Side-chain changes in a nanobody modelled against a RovC-like domain protein

The target was the T6SS transcription factor RovC-like DNA binding domain-containing protein from Alphaproteobacteria.

Target sequence: MEDGHMAKLDPEIADEVSWADEITSYDEDHFITYLRLLDAEAEGADWREVARIVLHRDSDAEPDRARRCWEAHMKRARWMTEHGYRHLLNAARDD

Starting nanobody, numbered sequentially along the chain: QVQLVESGGGSVQAGGSLRLSCAASGVIDFLMLMGWFRQAPGKQREFVAAIFTTYPPSYYADSVKGRFTITRDNAKNTMYLQMDSLKPEDTAVYYCNAIRIGYSGSLEHYWGQGTQVTVSS

A model of the two together, with the target as the first chain:
Amino acid sequence: MEDGHMAKLDPEIADEVSWADEITSYDEDHFITYLRLLDAEAEGADWREVARIVLHRDSDAEPDRARRCWEAHMKRARWMTEHGYRHLLNAARDD
Amino acid sequence: QVQLVESGGGSVQAGGSLRLSCAASGVIDFLMLMGWFRQAPGKQREFVAAIFTTYPPSYYADSVKGRFTITRDNAKNTMYLQMDSLKPEDTAVYYCNAIRIGYSGSLEHYWGQGTQVTVSS
Repeated sequence: MEDGHMAKLDPEIADEVSWADEITSYDEDHFITYLRLLDAEAEGADWREVARIVLHRDSDAEPDRARRCWEAHMKRARWMTEHGYRHLLNAARDD
Repeated sequence: QVQLVESGGGSVQAGGSLRLSCAASGVIDFLMLMGWFRQAPGKQREFVAAIFTTYPPSYYADSVKGRFTITRDNAKNTMYLQMDSLKPEDTAVYYCNAIRIGYSGSLEHYWGQGTQVTVSS
């Protein structure tokens, strides 16, 4: 029980995000990750610190890997606000 | 659990204005999206407007763009719908909706009880 909750609150982070025009199972496990990324962006946070804290990538030791991971997840998080929101609203409408 | 309490509905003449409020309380961490839907008699419930809790963009159905404005006070966890230039076609029960990310990662959907908006010609 607690391990499952900890996994969802601090899920494993992939270096890349497989792209689809619908919400994926990876997305479902990472909604909190996306919210944290968007909140950090709205506050003007340094991507290096965001990658370290939210994505668990050492931006000093592996800056290229950390940057790619951050960019991939930021792109997906923005897609959620730009397009993915419709999938969420459709689920509410069908409710 | 999240509780949604709507207010601000009522009757108004065409061309008038109303402001709806929806206050969220309870377990409100990880609220992702809040919005308004409406349902007129004999019609399906339809999307009106939505706003993300952590990012500024808001979204509107084509039928209300330019007339309705959705805003959110994050400190109060309260969402507002300013409805201007109201038309008889806007007559409906308006429902507040919230989408929360549960601790298991699943999406949880919450609805208010609805508030009646009546626009007379």

All structures and binding effects described here were computed rather than measured.

Step 1 changed L to F at position 33, F to Y at position 52 and I to R at position 101. Applied to the starting binder, the first reference, these changes were predicted to be detrimental to binding. Binder L33 in CDR1 had rested on target L89, F52 in CDR2 on target T81 and Y85, and I101 in CDR3 on target F31, I32 and L35. The variant could not be placed reliably. A charged arginine may have suited that hydrophobic patch poorly, but its effect was not isolated.

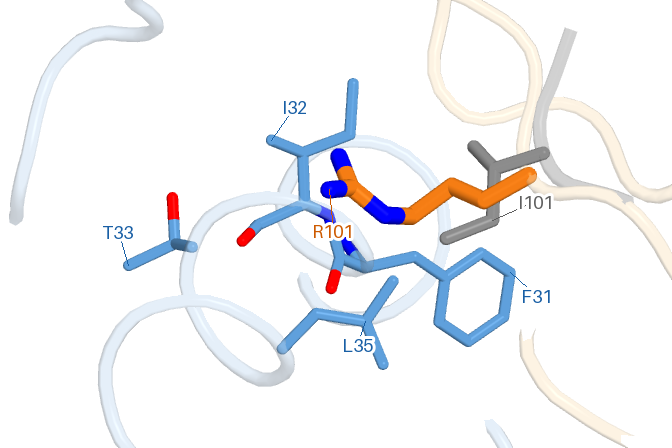
I to R at position 101, overlaid on the earlier pose near target F31, I32 and L35, with the old side chain gray, the new one orange and target residues blue. Throughout, dashed lines are the polar contacts of just the one model drawn; the text goes by what most predictions agree on, which may be fewer bonds.

Step 2 changed F to W at position 52 and Y to I at position 55, both in CDR2. Relative to the reference, the pair was likely to be strongly beneficial for binding. W52 lay against target L35, M80 and T81, where phenylalanine had met T81 and Y85. I55 kept tyrosine's contact with target L38 and exchanged T81 for L35, which binder T54 and I101 no longer touched. The larger indole and smaller aliphatic neighbour plausibly fitted this largely nonpolar surface better together. Both were carried forward.

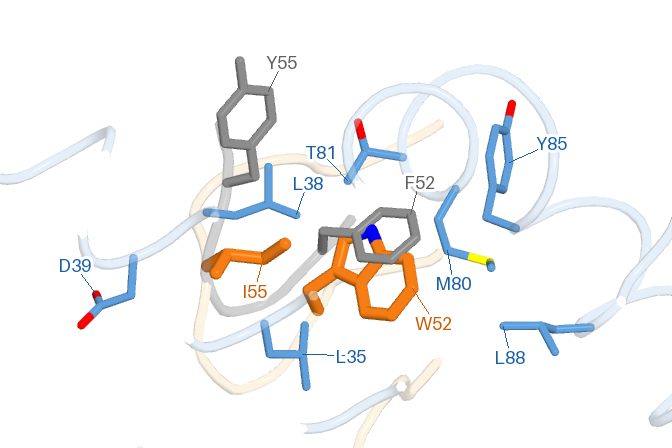
F to W at position 52 and Y to I at position 55, with target L35, L38, M80 and T81.

Step 3 changed I to Q at position 99 and S to V at position 104, both in CDR3. From what the model said, this likely enhanced binding. Q99 preserved isoleucine's packing against target L88 and added a hydrogen bond to its backbone, which a hydrocarbon side chain cannot make. Position 104 had no stable target contact before or after, making glutamine the likelier, though unproven, contributor. Both changes entered the reference.

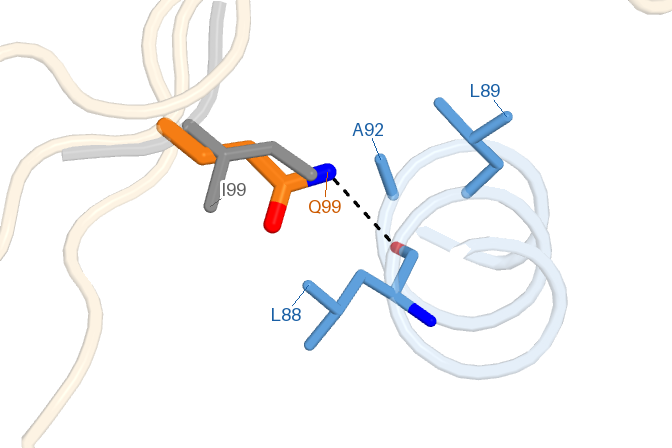
I to Q at position 99, beside target L88, L89 and A92.

Step 4 changed W to F at position 52, I to H at position 55 and Q to I at position 99. Predicted affinity afterwards stood far below that of the reference, and no dependable pose emerged. The changes removed the indole from target L35, M80 and T81, put a polar ring where isoleucine had met target L35 and L38, and gave up the hydrogen bond to target L88. Any of these could have contributed.

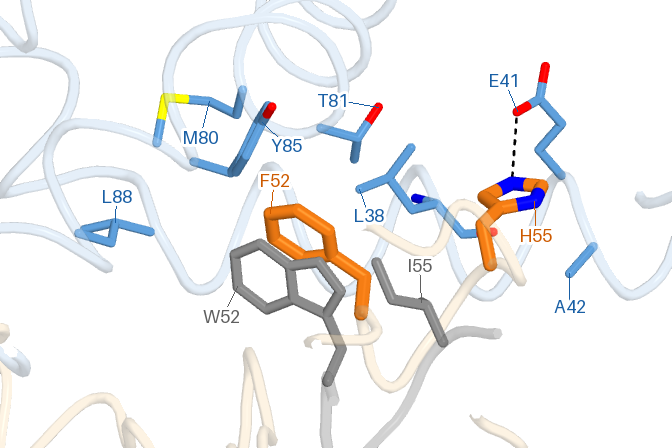
W to F at position 52 and I to H at position 55, near target L38, M80, T81 and Y85.

Step 5 changed L to I at position 33 and I to F at position 55. Applied to this binder, the pair was predicted to be highly detrimental. The nanobody adopted a different pose, with residue 33 moving from target L88 and L89 to M6, and residue 55 from target L35 and L38 to F31, L35 and M80. Both changes preserved hydrophobicity, suggesting that shape mattered at one or both sites.

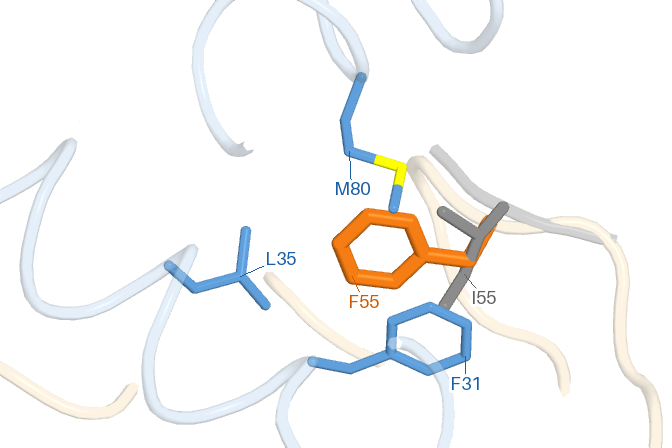
I to F at position 55, with the old binder overlaid on the new pose beside target F31, L35 and M80.

Step 6 changed P to L at position 57, N to A at position 97 and S to M at position 106. Relative to the reference, these were likely to be very harmful to binding, and the model settled on no trustworthy arrangement. Binder P57 had only grazed target T81, N97 had only grazed target A92, and S106 had lacked a steady partner. Such sparse contacts did not explain the result.

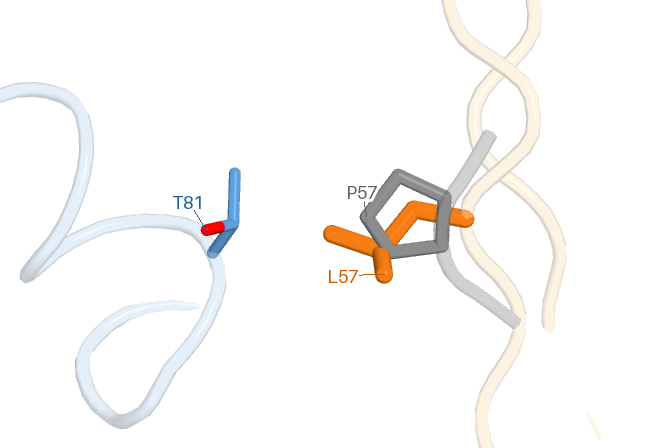
P to L at position 57, overlaid on the earlier pose near target T81.

Step 7 changed F to G at position 30 and M to F at position 32 in CDR1, and I to V at position 101 in CDR3. According to the model, this likely enhanced binding greatly. G30 barely reached target L9 and I32, which phenylalanine had covered. Binder F32 lay against target F31, whereas methionine had touched both F31 and L35, and V101 moved from target F31 and I32 to D29.

Elsewhere, binder D29 gained target L9, framework F37 gained target A92, and framework R45 formed a hydrogen bond to the backbone of target D95. Binder L33 and F37 lost target L89, and Y59 lost its packing against target T81. Removing bulk at two sites while pairing aromatic rings may have let the whole binder seat better. All three changes were carried forward.

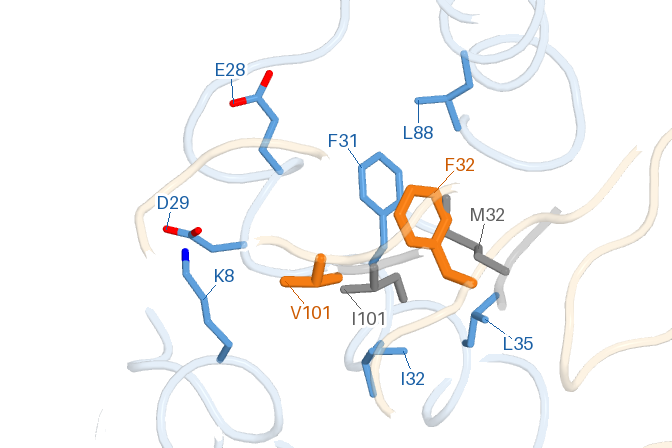
I to V at position 101 and M to F at position 32, with target D29, F31, I32 and L35.

Step 8 changed F to Y at position 32 and H to W at position 109 in CDR3. Affinity was then predicted to stand well below that of the reference. Y32 touched target L35 as well as F31, while W109 kept target A91 and A92 but lost D95. The pose shifted, creating hydrogen bonds from binder T54 to target D39 and from binder G105 to target A7. However, binder R45 lost its bond to target D95, W52 left target M80, and binder D29 left target L9. The added bulk may have displaced the binder.

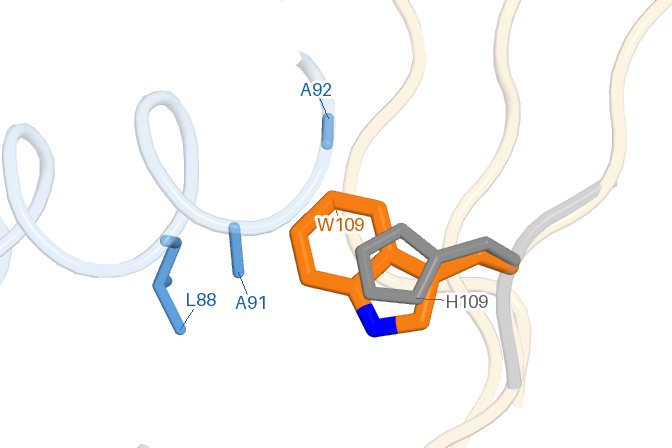
H to W at position 109, with the old binder overlaid on the new pose near target A91 and A92.

Step 9 changed D to N at position 29 in CDR1 and Y to D at position 103 in CDR3. In this binder, the pair was predicted to be detrimental. N29 retained target L9, and both new residues touched and hydrogen bonded to target H5. Y103 had rested on target G4, and the backbone bond from binder G105 to target D29 also disappeared. The new polar contacts apparently did not repay those losses.

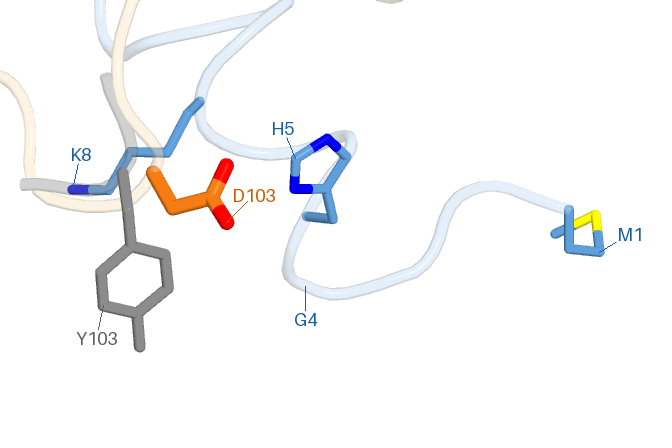
Y to D at position 103, near target G4, H5 and K8.

Step 10 changed F to I at position 32, Q to L at position 99 and G to N at position 105. Against the reference, the set was likely to be strongly detrimental to binding. Binder I32 touched target F31 and L35, L99 met target L88 without glutamine's hydrogen bond, and N105 bonded to target D29, as the glycine backbone had. Binder L33 regained target L89, but the contacts that binder D29, F37 and R45 had gained in step 7 vanished, suggesting that the favourable seating had been undone.

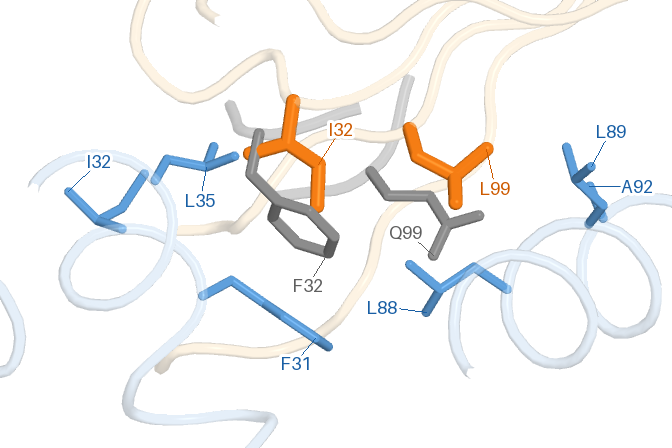
F to I at position 32 and Q to L at position 99, with target F31, L35 and L88.

Step 11 changed S to N at position 106 and H to E at position 109. From what the model said, this likely diminished binding sharply. Binder S106 had brushed target E28 and D29, and H109 had lain against target A91, A92 and D95. The pose changed, and neither replacement held a steady contact. Repulsion between the glutamate and target D95 was one possible cause.

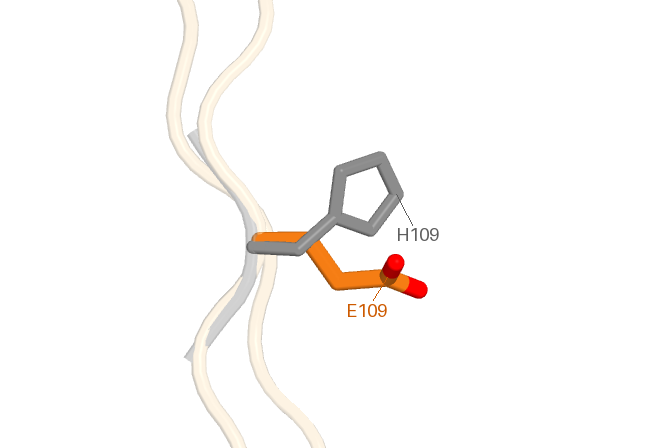
H to E at position 109, with the old binder overlaid on the new pose and no target residue near enough to draw.

Step 12 changed F to Y at position 32 and Y to W at position 103. Computed affinity stood far below that of the reference, with no reliable placement. The original rings had lain against target F31 and G4, respectively. Both replacements stayed aromatic, so an added hydroxyl or a wider ring may have been enough to disturb the fit.

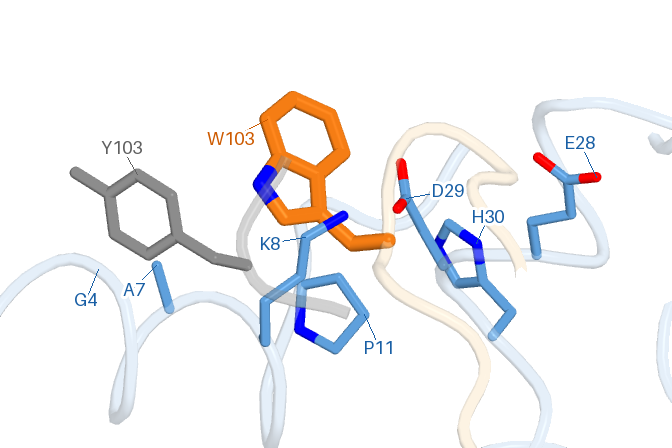
Y to W at position 103, overlaid on the earlier pose near target G4, A7 and K8.

Step 13 changed D to E at position 29, Y to L at position 59 in CDR2 and V to I at position 101. Applied together, these were predicted to be very detrimental, and the complex was left uncertain. Binder residues 29 and 101, which had touched target L9 and D29 respectively, each grew by one carbon. Leucine could not reproduce the hydrogen bond from binder Y59 to the backbone of target T81, nor offer a ring to target Y85. Either crowding or these losses could have been responsible.

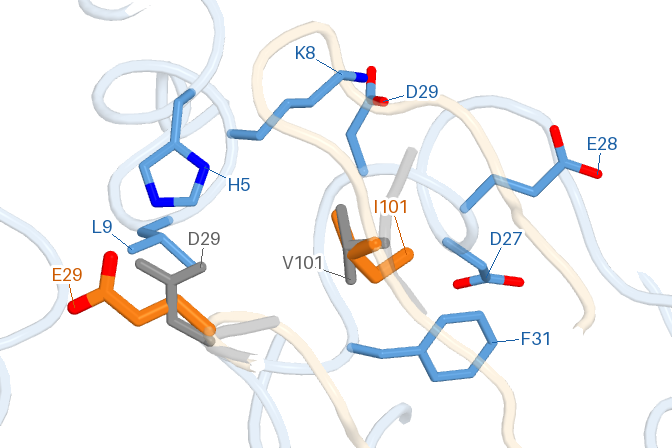
V to I at position 101 and D to E at position 29, overlaid on the earlier pose near target L9, D29 and F31.

Step 14 changed N to D at position 97 and R to T at position 100, both in CDR3. Relative to the reference, this was likely to be highly unfavourable for binding, and no credible pose was found. The original residues had made only marginal contact with target A92 and H5, so direct contacts offered little explanation. The more negative charge or an altered loop shape may have mattered.

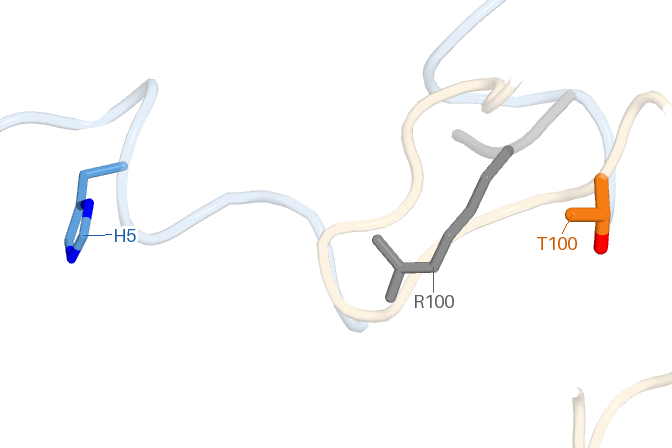
R to T at position 100, near target H5.

Step 15 changed G to I at position 30, Y to W at position 103 and L to I at position 107. The model indicated that this likely diminished binding greatly. In a different pose, binder I30 met target L35 instead of skimming L9 and I32, and I107 lost leucine's contacts with target E28 and F31. W103 left target G4 for a broad patch between R36 and V54, hydrogen bonding to target R36, D39 and E43. Extensive contact by one residue evidently did not make up for the original arrangement.

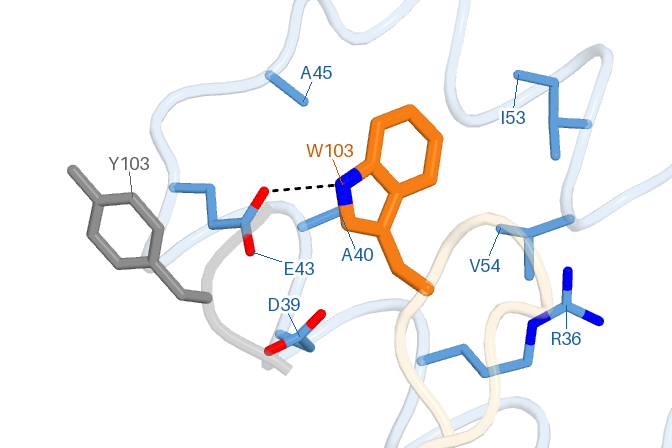
Y to W at position 103, with the old binder overlaid on the new pose near target R36, D39, E43 and I53.

Step 16 changed G to S at position 30 and R to P at position 100. Predicted affinity fell far below that of the reference, and the binder could not be positioned with confidence. G30 had only skimmed target L9 and I32, and R100 target H5. Losing glycine's flexibility or introducing a rigid proline could have distorted the loops, though the contacts did not establish this.

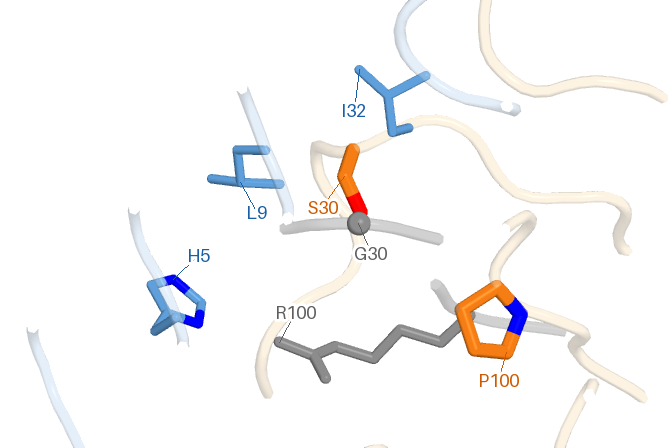
R to P at position 100 and G to S at position 30, overlaid on the earlier pose near target H5, L9 and I32.

Step 17 changed V to A at position 27 in CDR1 and S to R at position 106. Applied to this binder, the pair was predicted to be about neutral. A27 lost valine's faint contact with target H5. R106 only brushed target E28, where serine had brushed E28 and D29, so the opposite charges appeared to gain little. Binder V101 exchanged target D29 for I32. The reference was retained.

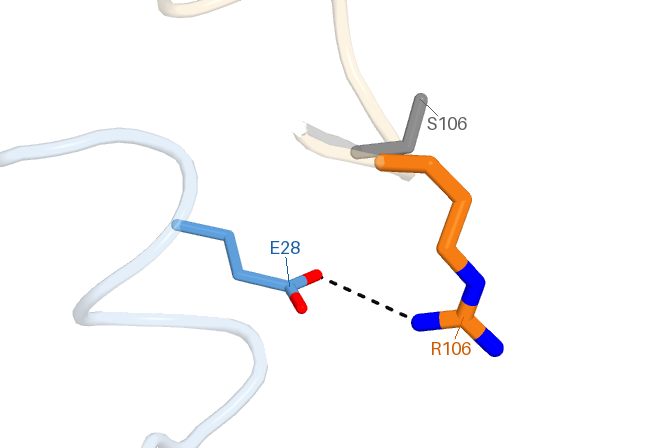
S to R at position 106, near target E28.

Step 18 changed G to W at position 30, G to D at position 102 and S to H at position 106. Compared with the reference, these were likely to be strongly detrimental to binding. W30 covered target L9 and I32, residue 102 still only grazed target K8, and H106 had no steady partner. Binder L33 and F37 regained target L89, and Q99 rested on target L88, while the contacts gained by binder D29, F37 and R45 in step 7 were lost. This resembled the earlier interface with F30, suggesting that a large ring here opposed the later seating.

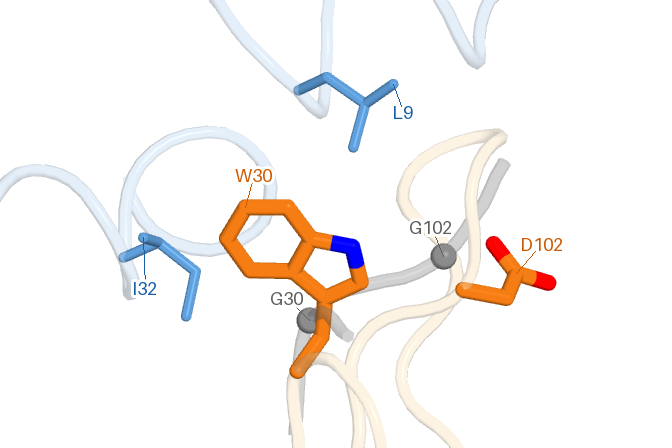
G to W at position 30 and G to D at position 102, with target L9 and I32.

Step 19 changed F to Y at position 32 and V to T at position 101. From what the model said, this likely weakened binding severely, and no secure pose resulted. Each change introduced a hydroxyl into a nonpolar side chain, one that had met target F31 and the other target D29. All three variants containing Y32 thus fared poorly, which cast suspicion on it, although it was never tested alone.

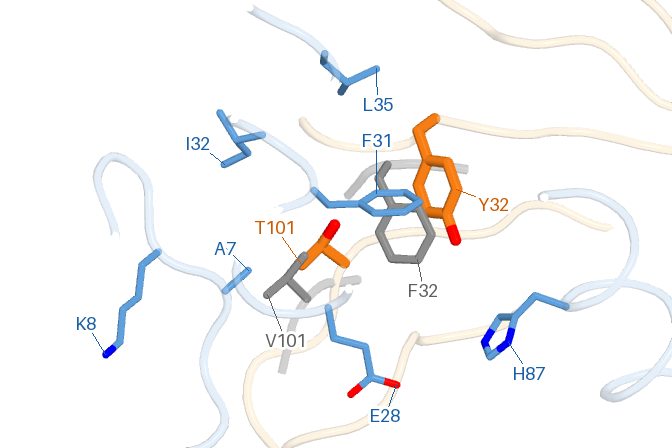
F to Y at position 32 and V to T at position 101, overlaid on the earlier pose near target E28, F31 and I32.

The best design was the reference from step 7, which combined the changes of steps 2, 3 and 7. Its interface was modelled with confidence, and it was predicted to bind far better than the starting nanobody.

Final sequence: QVQLVESGGGSVQAGGSLRLSCAASGVIDGLFLMGWFRQAPGKQREFVAAIWTTIPPSYYADSVKGRFTITRDNAKNTMYLQMDSLKPEDTAVYYCNAQRVGYVGSLEHYWGQGTQVTVSS

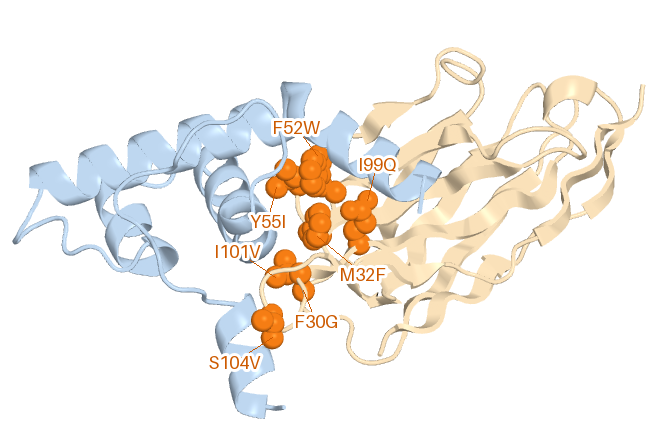
The final complex, with the target pale blue, the binder pale orange and side chains differing from the start as orange spheres.

Overall, the predictions favoured closely fitted nonpolar side chains on the target's helices, supported by hydrogen bonds to its backbone. In CDR2, they favoured tryptophan at 52 against target L35, M80, T81, Y85 and L88, aliphatic isoleucine at 55 against target L35, L38 and D39, and tyrosine at 59 bonding to target T81. In CDR1, they favoured glycine at 30, phenylalanine at 32 against target F31 and leucine at 33 against target L88. In CDR3, they favoured glutamine at 99 bonding to target L88, small valine at 101 and glycine at 105 beside target D29, tyrosine at 103 on target G4, leucine at 107 on target E28 and F31, and histidine at 109 on target A91, A92 and D95. Binder F37, R45, F47, A50 and W111, never varied, engaged the target between L89 and D95.

The predictions disfavoured variants with a side chain at binder position 30, tyrosine at 32, a ring at 55, a purely hydrocarbon side chain at 99, tryptophan at 103, or tryptophan or glutamate at 109, as well as those altering the lightly contacting N97 and R100. Because every step combined changes, these preferences were inferences from groups of changes. Extra contacts were not favoured when they came at the cost of the overall pose.